# Ranking minibinder variants against a tetratricopeptide repeat protein

The target is a tetratricopeptide repeat protein: MVFERKHAQEPEDAAGYLDRGNRYSRNGVYHKAIEDYGKAIEMEPEFAEAFYHRGCSWYEVGKNEYAIADLTRAIELDPMADSYYGQRAIVYIFQDEPELAQADEEVCQELRIRAQENKLAK

The starting minibinder is: MSELEELASEEDQGDAPEGYSVLPQPARQKKVLVVNKAGEVFLAERNSTDPSTFKPMTLSTRELVFRFILRFLERSGRGSLARRARRR

Here is the predicted structure of the unmutated complex.
Amino acid sequence: MVFERKHAQEPEDAAGYLDRGNRYSRNGVYHKAIEDYGKAIEMEPEFAEAFYHRGCSWYEVGKNEYAIADLTRAIELDPMADSYYGQRAIVYIFQDEPELAQADEEVCQELRIRAQENKLAK
Amino acid sequence: MSELEELASEEDQGDAPEGYSVLPQPARQKKVLVVNKAGEVFLAERNSTDPSTFKPMTLSTRELVFRFILRFLERSGRGSLARRARRR
């Protein structure tokens, strides 16, 4: 059932590649997800979300250095996205970098608090 | 029993040393997260049985690990385990 949806047609824009990459990632086909996220980045070089998801997929396949590089790029493109710091903190844990993990987790929590405060201010 | 220890499953245990449970995580990571009865989290080499080599983590990262494990269980088809742990 699930497998029959993988290649209905080739995406035509960066968002389409991100979406197909996300479908591969949900199915655990991380290398194909990484390829599609790479295509999305090629079409939109400042697509923070594509870097984020490619980083998550690199982490799933045990390529922690590649994961950190992509997550760092996602943070550079959108430094207010708490989930990017949260994911990099996890990768730092498995990289045996507990001080870097703690620093990223602190940023993640601060950004979540700010997001909550902004919702309440409206 | 700690909330993290409840997330450990037989599928993930392998050769866990006495007093520790292996937490669910991606199979291709060379290191694993383990938890003791007190809920303290450690980083260990995969399949290590020598607790003196385990590297402790701070309490401030424990919630991060908990959220990660719940998400991993749901993605791997073990969502009922994640829901039970959440209700406690």
């Amino acid at each position: 059932m699930v497998f029959e949806r993988k290649h209905a047609q080739e995406p035509e824009d960066a968002a389409g590649y991100l979406d197909r990459g996300n479908r591969y990632s949900r199915n655990g086909v991380y290398h194909k997800a990484i390829e599609d996220y790479g295509k999305a980045i090629e079409m939109e070089p400042e697509f923070a979300e594509a870097f984020y998801h490619r980083g998550c997929s690199w982490y799933e396949v045990g390529k922690n250095e590649y994961a950190i590089a992509d997550l760092t790029r996602a943070i550079e493109l959108d430094p207010m996205a708490d989930s990017y710091y949260g994911q990099r903190a996890i990768v730092y844990i498995f990289q045996d970098e507990p001080e870097l993990a703690q620093a990223d987790e602190e940023v993640c929590q601060e950004l979540r608090i700010r997001a909550q405060e902004n919702k309440l201010a409206k | 029993m700690s909330e993290l220890e409840e997330l450990a499953s037989e599928e993930d245990q392998g050769d866990a040393p006495e007093g520790y449970s292996v937490l669910p995580q991606p199979a291709r990571q060379k290191k694993v997260l383990v938890v003791n009865k007190a809920g303290e989290v450690f980083l260990a080499e995969r399949n290590s049985t020598d607790p003196s080599t385990f590297k402790p983590m701070t309490l401030s990262t424990r919630e991060l690990v908990f959220r990660f494990i719940l998400r991993f269980l749901e993605r791997s088809g073990r969502g009922s385990l994640a829901r039970r742990a959440r209700r406690r």

All structures and outcomes here are computed predictions, and none has been measured in an experiment.

## Variant 1: R75A

Binder Arg75, in helix 2, forms a salt bridge with target Glu60. Given R75A, predicted binding stays level. Alanine makes no lasting contact with the target, so the bridge seems to contribute little. The starting design remains the baseline.

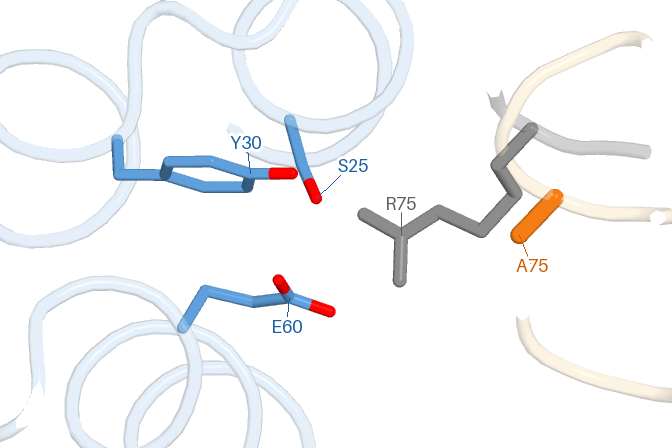
R75A near target Ser25, Tyr30 and Glu60, with the old side chain gray, the new one orange and target residues blue. Throughout, dashed lines are the polar contacts of just the one model drawn; the discussion ignores those that don't recur across predictions.

## Variant 2: Q29V

Q29V alters a binder loop glutamine that hydrogen bonds to target Asn64 and the backbone of target Tyr59, while resting against target Tyr59 and Phe94. The predicted grip loosens. No reliable bound pose emerges, but a plausible reason is that valine's short, nonpolar side chain cannot supply those hydrogen bonds.

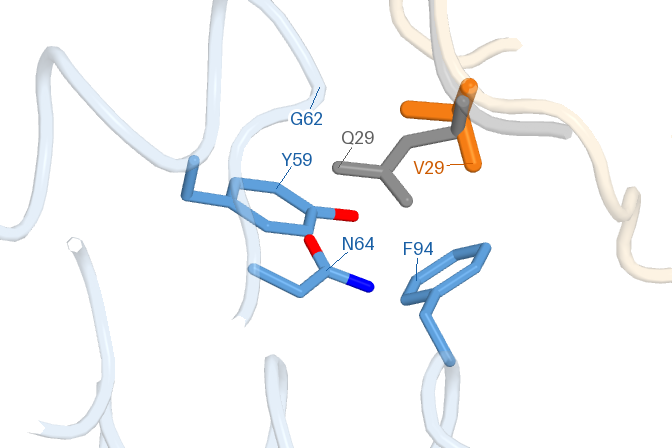
Q29V with target Tyr59, Asn64 and Phe94.

## Variant 3: S60T

Ser60, in the binder's helix 2, only grazes target Gln102. Carrying S60T, the modelled complex appears about as stable as the baseline. Threonine makes the same marginal contact, so its extra methyl group apparently finds little to do. Serine stays.

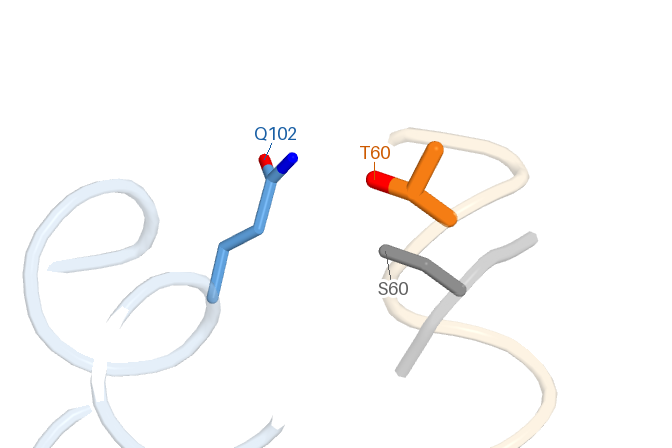
S60T beside target Gln102.

## Variant 4: Q29H

Q29H puts a ring in place of the binder amide that links target Tyr59, Asn64 and Phe94. It is predicted to impair binding. Histidine keeps the Tyr59 contact, including the backbone hydrogen bond, but loses Asn64 and Phe94. Satisfying only part of this site seems insufficient.

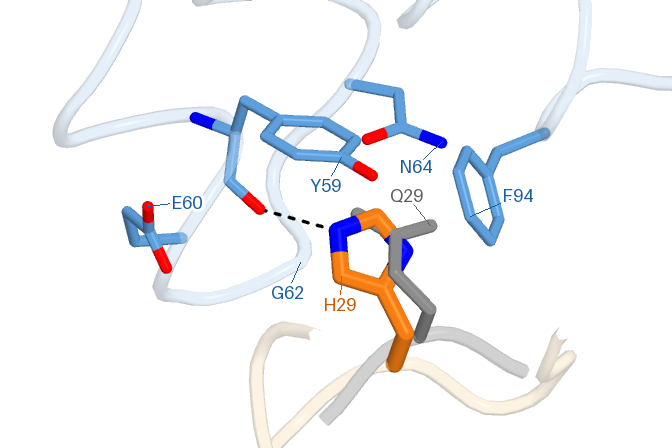
Q29H among target Tyr59, Glu60, Asn64 and Phe94.

## Variant 5: R67D

Binder Arg67, in helix 2, forms a salt bridge with target Glu105 but also lies near the positive charge of target Arg112. With R67D, computed binding holds level. Aspartate gives up the bridge and only brushes Arg112, so lost attraction and relieved repulsion may roughly cancel. The baseline keeps arginine.

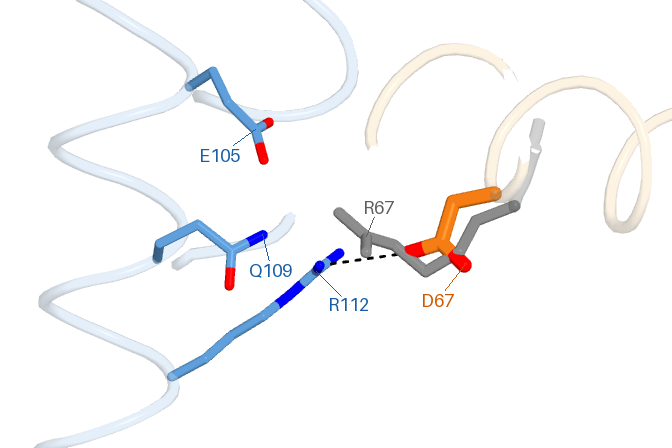
R67D facing target Glu105, Gln109 and Arg112.

## Variant 6: K31Y

The binder is altered by K31Y in strand 2, where lysine lightly touches target Phe94 and Asp96. Its predicted hold weakens. The variant has no dependable bound pose, so contacts cannot explain the loss.

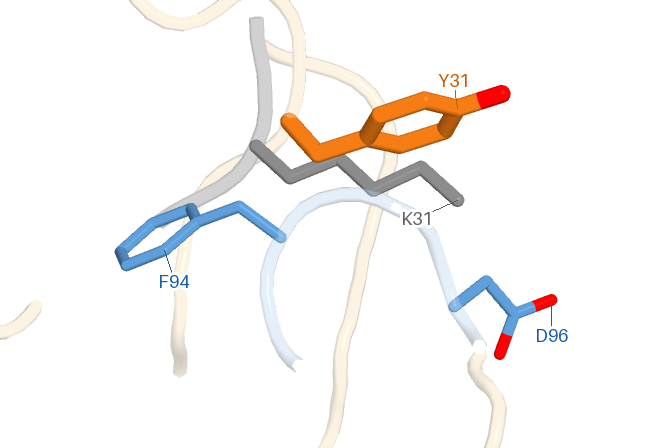
K31Y near target Phe94 and Asp96.

## Variant 7: Q29E

Q29E keeps the shape of the binder glutamine that meets target Tyr59, Asn64 and Phe94, but makes it acidic. The modelled complex appears less stable than the baseline.

Glutamate hydrogen bonds to Tyr59 and touches Phe94, yet loses the bonds to the Tyr59 backbone and Asn64. Binder Arg28 takes over the backbone bond, while binder Gln25, Pro26 and Arg28 lose packing contacts. The likely problem is that a carboxylate cannot donate a hydrogen bond to a backbone carbonyl.

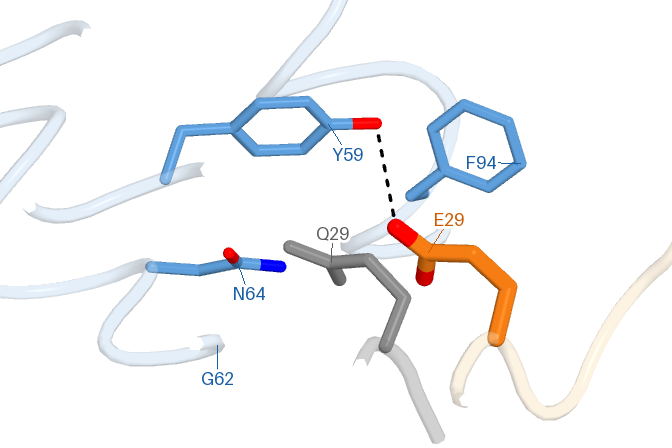
Q29E alongside target Tyr59, Asn64 and Phe94.

## Variant 8: Q29N

Binder Gln29 reaches target Tyr59 and Asn64 with its amide, and Q29N puts that group on a side chain one carbon shorter. This probably impairs binding, according to the prediction. There is no trustworthy pose to inspect, but the result suggests that reach matters as well as chemistry. Glutamine stays.

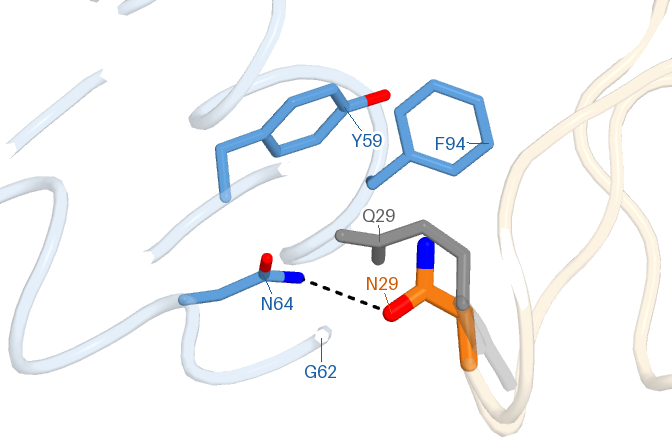
Q29N with target Tyr59, Gly62, Asn64 and Phe94.

## Variant 9: F68N

Phe68, in the binder's helix 2, lies against target Tyr59, Ile90 and Phe94. Given F68N, predicted binding rises.

Asparagine gives up Phe94, keeps Ile90 and hydrogen bonds to Tyr59, while binder Arg71 gains a hydrogen bond to target Gln87. Although this patch looks hydrophobic, tyrosine also offers a polar hydroxyl, and a compact amide may suit it better than a bulky ring. F68N joins the baseline.

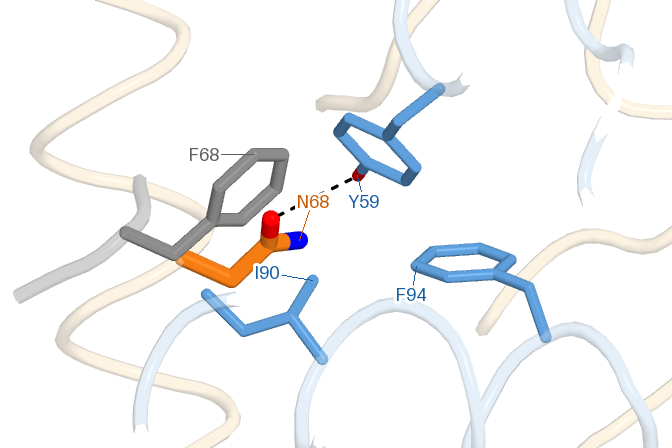
F68N against target Tyr59, Ile90 and Phe94.

## Variant 10: K31Y

K31Y now alters the binder carrying F68N, where Lys31 still skims target Phe94 and Asp96. The predicted grip again loosens. This time tyrosine settles against both residues, so more contact does not guarantee a better design. Losing a positive charge near Asp96 may outweigh the added packing.

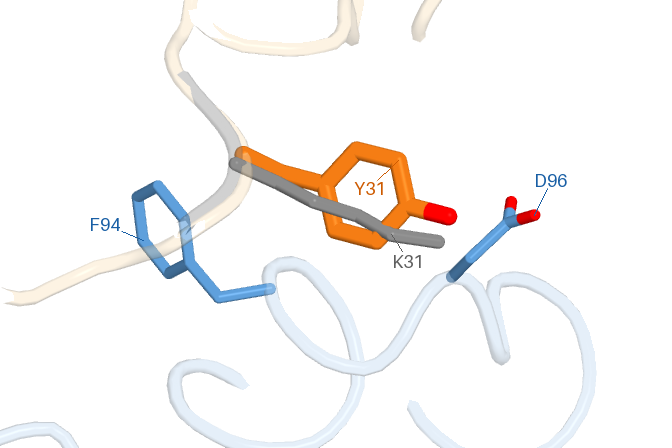
K31Y beside target Phe94 and Asp96.

## Variant 11: M57I

Binder Met57 sits in a loop and leans on target Ile93. Carrying M57I, the modelled complex appears more stable than the baseline.

Isoleucine itself hardly reaches Ile93. However, binder Thr61 gains contacts with target Ile93 and Ala101, while binder Leu64 leaves Ile93. The benefit may be indirect, with the shorter, branched side chain letting helix 2 seat differently. M57I is carried forward with F68N.

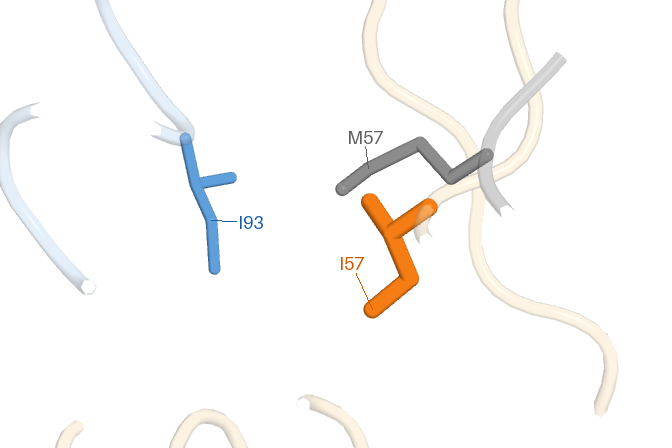
M57I next to target Ile93.

## Variant 12: K55R

Binder Lys55, in a loop, rests against target Asp96 and forms a salt bridge with it. K55R is expected to make no real difference to binding. Arginine preserves both interactions, which suggests that either positive side chain serves. The baseline keeps lysine.

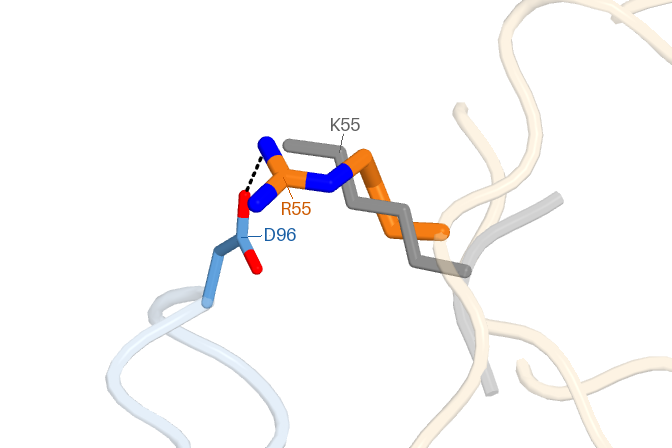
K55R with target Asp96.

## Variant 13: R67Y

In the current baseline, binder Arg67 sits near target Arg112 without its earlier bridge to target Glu105. With R67Y, predicted binding drops. Tyrosine finds no stable partner, and binder Thr61 loses target Ile93 and Ala101. Any relief from charge repulsion seems outweighed by poorer seating of the helix.

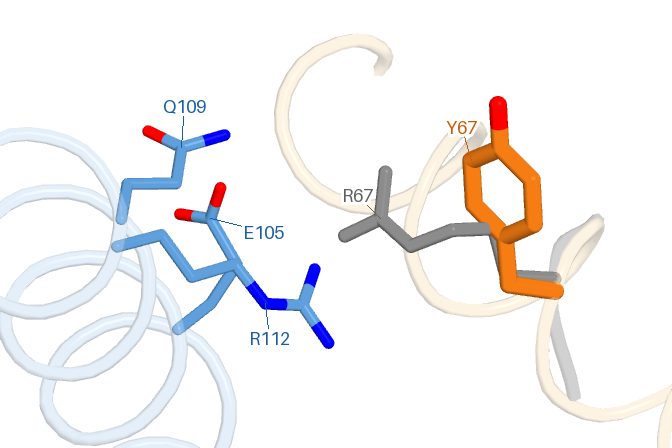
R67Y near target Glu105, Gln109 and Arg112.

## Variant 14: K31L

K31L puts a hydrophobic side chain where the binder's lysine borders target Phe94 and Asp96. The computed grip slackens. Leucine makes only glancing contact with these and target Gln95, and binder Thr61 loses target Ala101. As with tyrosine, the missing charge is a plausible cause.

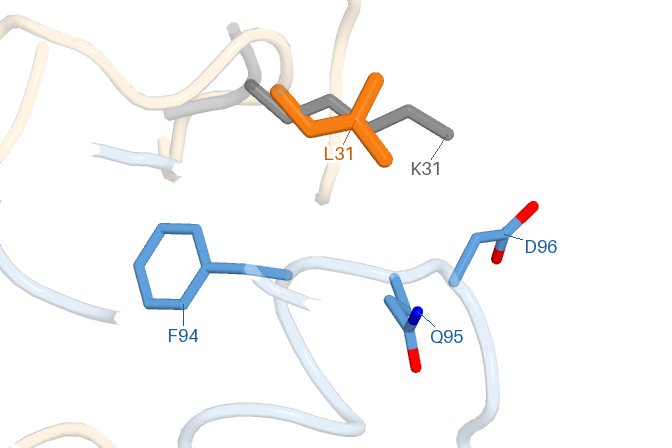
K31L alongside target Phe94, Gln95 and Asp96.

## Variant 15: P26Y

Binder Pro26 nestles against target Tyr59 and Glu60 from a loop. With P26Y, the predicted complex looks less stable than the baseline.

Tyrosine keeps both contacts, and binder Gln25 and Ser60 gain hydrogen bonds to target Tyr59 and Gln102, respectively. But binder Gln29 trades target Phe94 for Gly62, and binder Thr61 loses target Ile93. Proline's rigidity may help keep the loop in position.

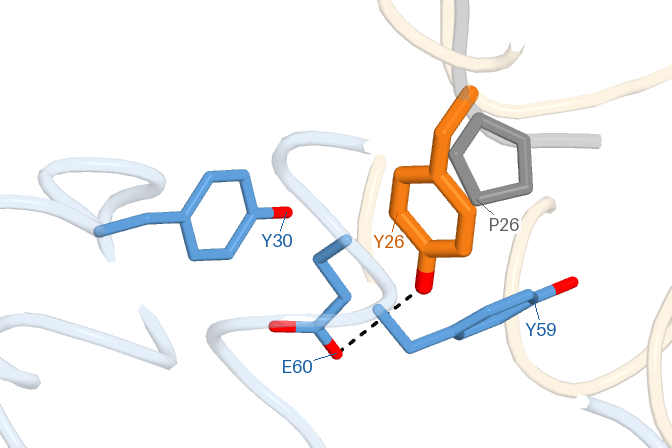
P26Y with target Tyr30, Tyr59 and Glu60.

## Variant 16: L33F

Leu33, in the binder's strand 2, presses on target Phe94. L33F is predicted to impair binding. The larger ring reaches target Ile93 as well as Phe94, but despite gains elsewhere, binder Asn68 loses its hydrogen bond to target Tyr59. Binder Leu43 and Thr61 also lose target Asp96 and Ala101, respectively. The extra bulk probably displaces neighbouring interactions.

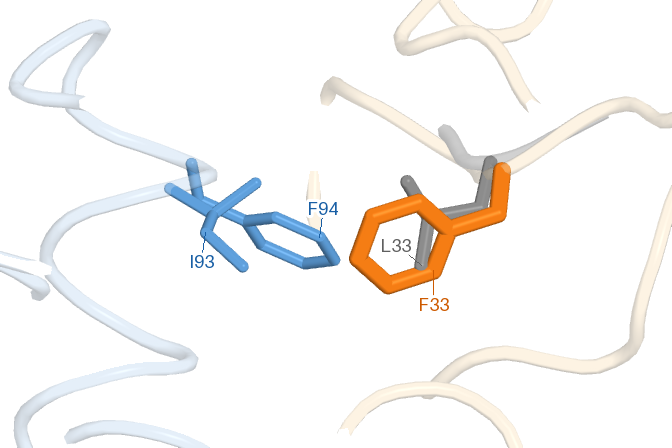
L33F against target Ile93 and Phe94.

## Variant 17: K31I

K31I replaces the binder lysine at the fringe of target Phe94 and Asp96. Predicted binding drops sharply. Isoleucine grazes only Phe94, binder Thr61 loses target Ala101, and binder Arg75 loses its bridge to target Glu60. Charge loss fits this result as it does those for tyrosine and leucine, though the contacts do not clearly explain the larger penalty.

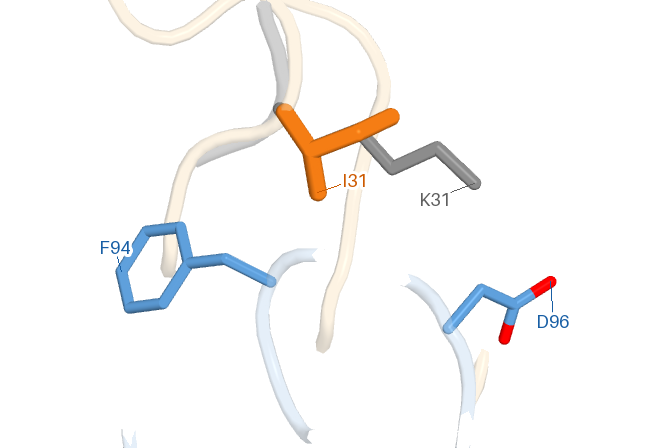
K31I near target Phe94 and Asp96.

## Variant 18: Q25M

Q25M alters a binder loop glutamine that lies against target Phe94. The modelled grip becomes far looser. Methionine still meets Phe94, binder Ser60 gains a hydrogen bond to target Gln102, and binder Thr61 loses target Ala101. These modest shifts do not account for so large a loss. The baseline is unchanged.

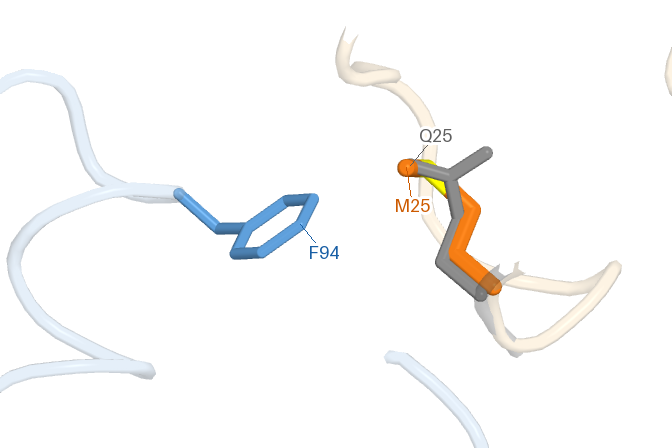
Q25M beside target Phe94.

## Variant 19: R67E

R67E reverses the charge of binder Arg67, which lies close to the similarly charged target Arg112. The modelled complex appears more stable than the baseline.

Glutamate forms a salt bridge with Arg112. Binder Thr58 gains a hydrogen bond to the backbone of target Pro98 and a contact with target Gln102, while binder Leu64 leaves target Ala89 and Ile90. Turning repulsion into attraction is the likely benefit. Aspartate may have been too short for this, although R67D was tried on an earlier baseline, where it also cost the bridge to target Glu105. R67E is kept.

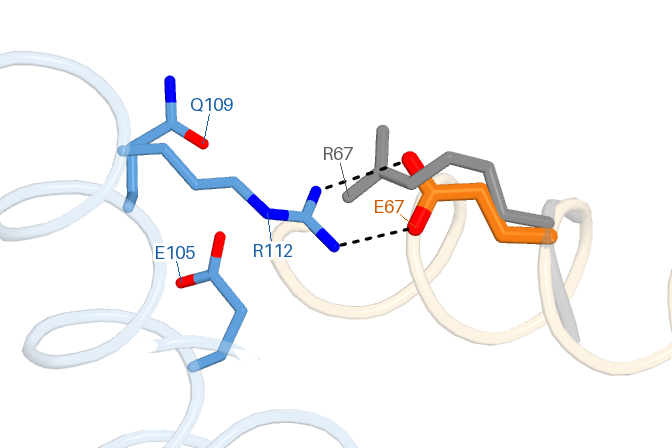
R67E facing target Glu105, Gln109 and Arg112.

## The top-ranked design

The best design combines M57I, R67E and F68N. It ranks far above the start, and its interface is predicted with confidence.

Its sequence is: MSELEELASEEDQGDAPEGYSVLPQPARQKKVLVVNKAGEVFLAERNSTDPSTFKPITLSTRELVFENILRFLERSGRGSLARRARRR

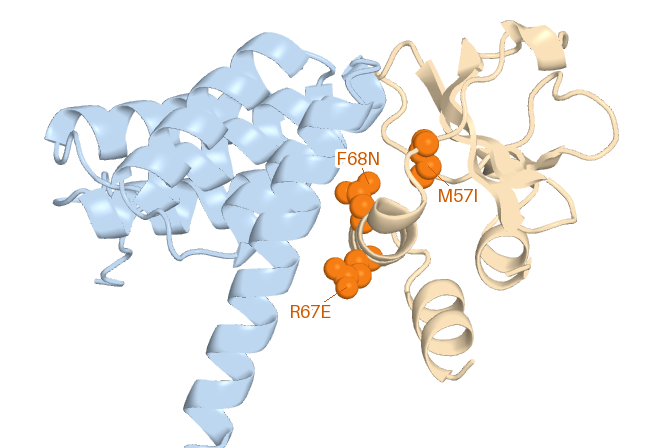
The whole final complex, with the target pale blue, the binder pale orange and the side chains changed by M57I, R67E and F68N as orange spheres.

## What this target wants from a binder

The predictions favor well-placed amides around target Tyr59. Binder Gln29 bonds to its backbone and to target Asn64, and outranks valine, histidine, glutamate and asparagine. At binder position 68, a hydrogen-bonding asparagine outranks phenylalanine. Nearby, the preferred binder residues are Pro26 against target Tyr59 and Glu60, and Gln25 and the moderately sized Leu33 against target Phe94.

They also favor complementary charges: glutamate at binder position 67 opposite target Arg112, and binder Lys31 plus lysine or arginine at position 55 near target Asp96. Isoleucine is preferred to methionine at binder position 57, possibly because it lets binder Thr61 meet target Ile93 and Ala101. Binder positions 60 and 75 tolerate the mutations tried.

The main thing to avoid is adding bulk or hydrophobicity just to gain contact. Aromatic residues at binder positions 26, 31, 33 and 67 all lower predicted binding, as does leucine at 31, and the heaviest penalties come with isoleucine at 31 and methionine at 25.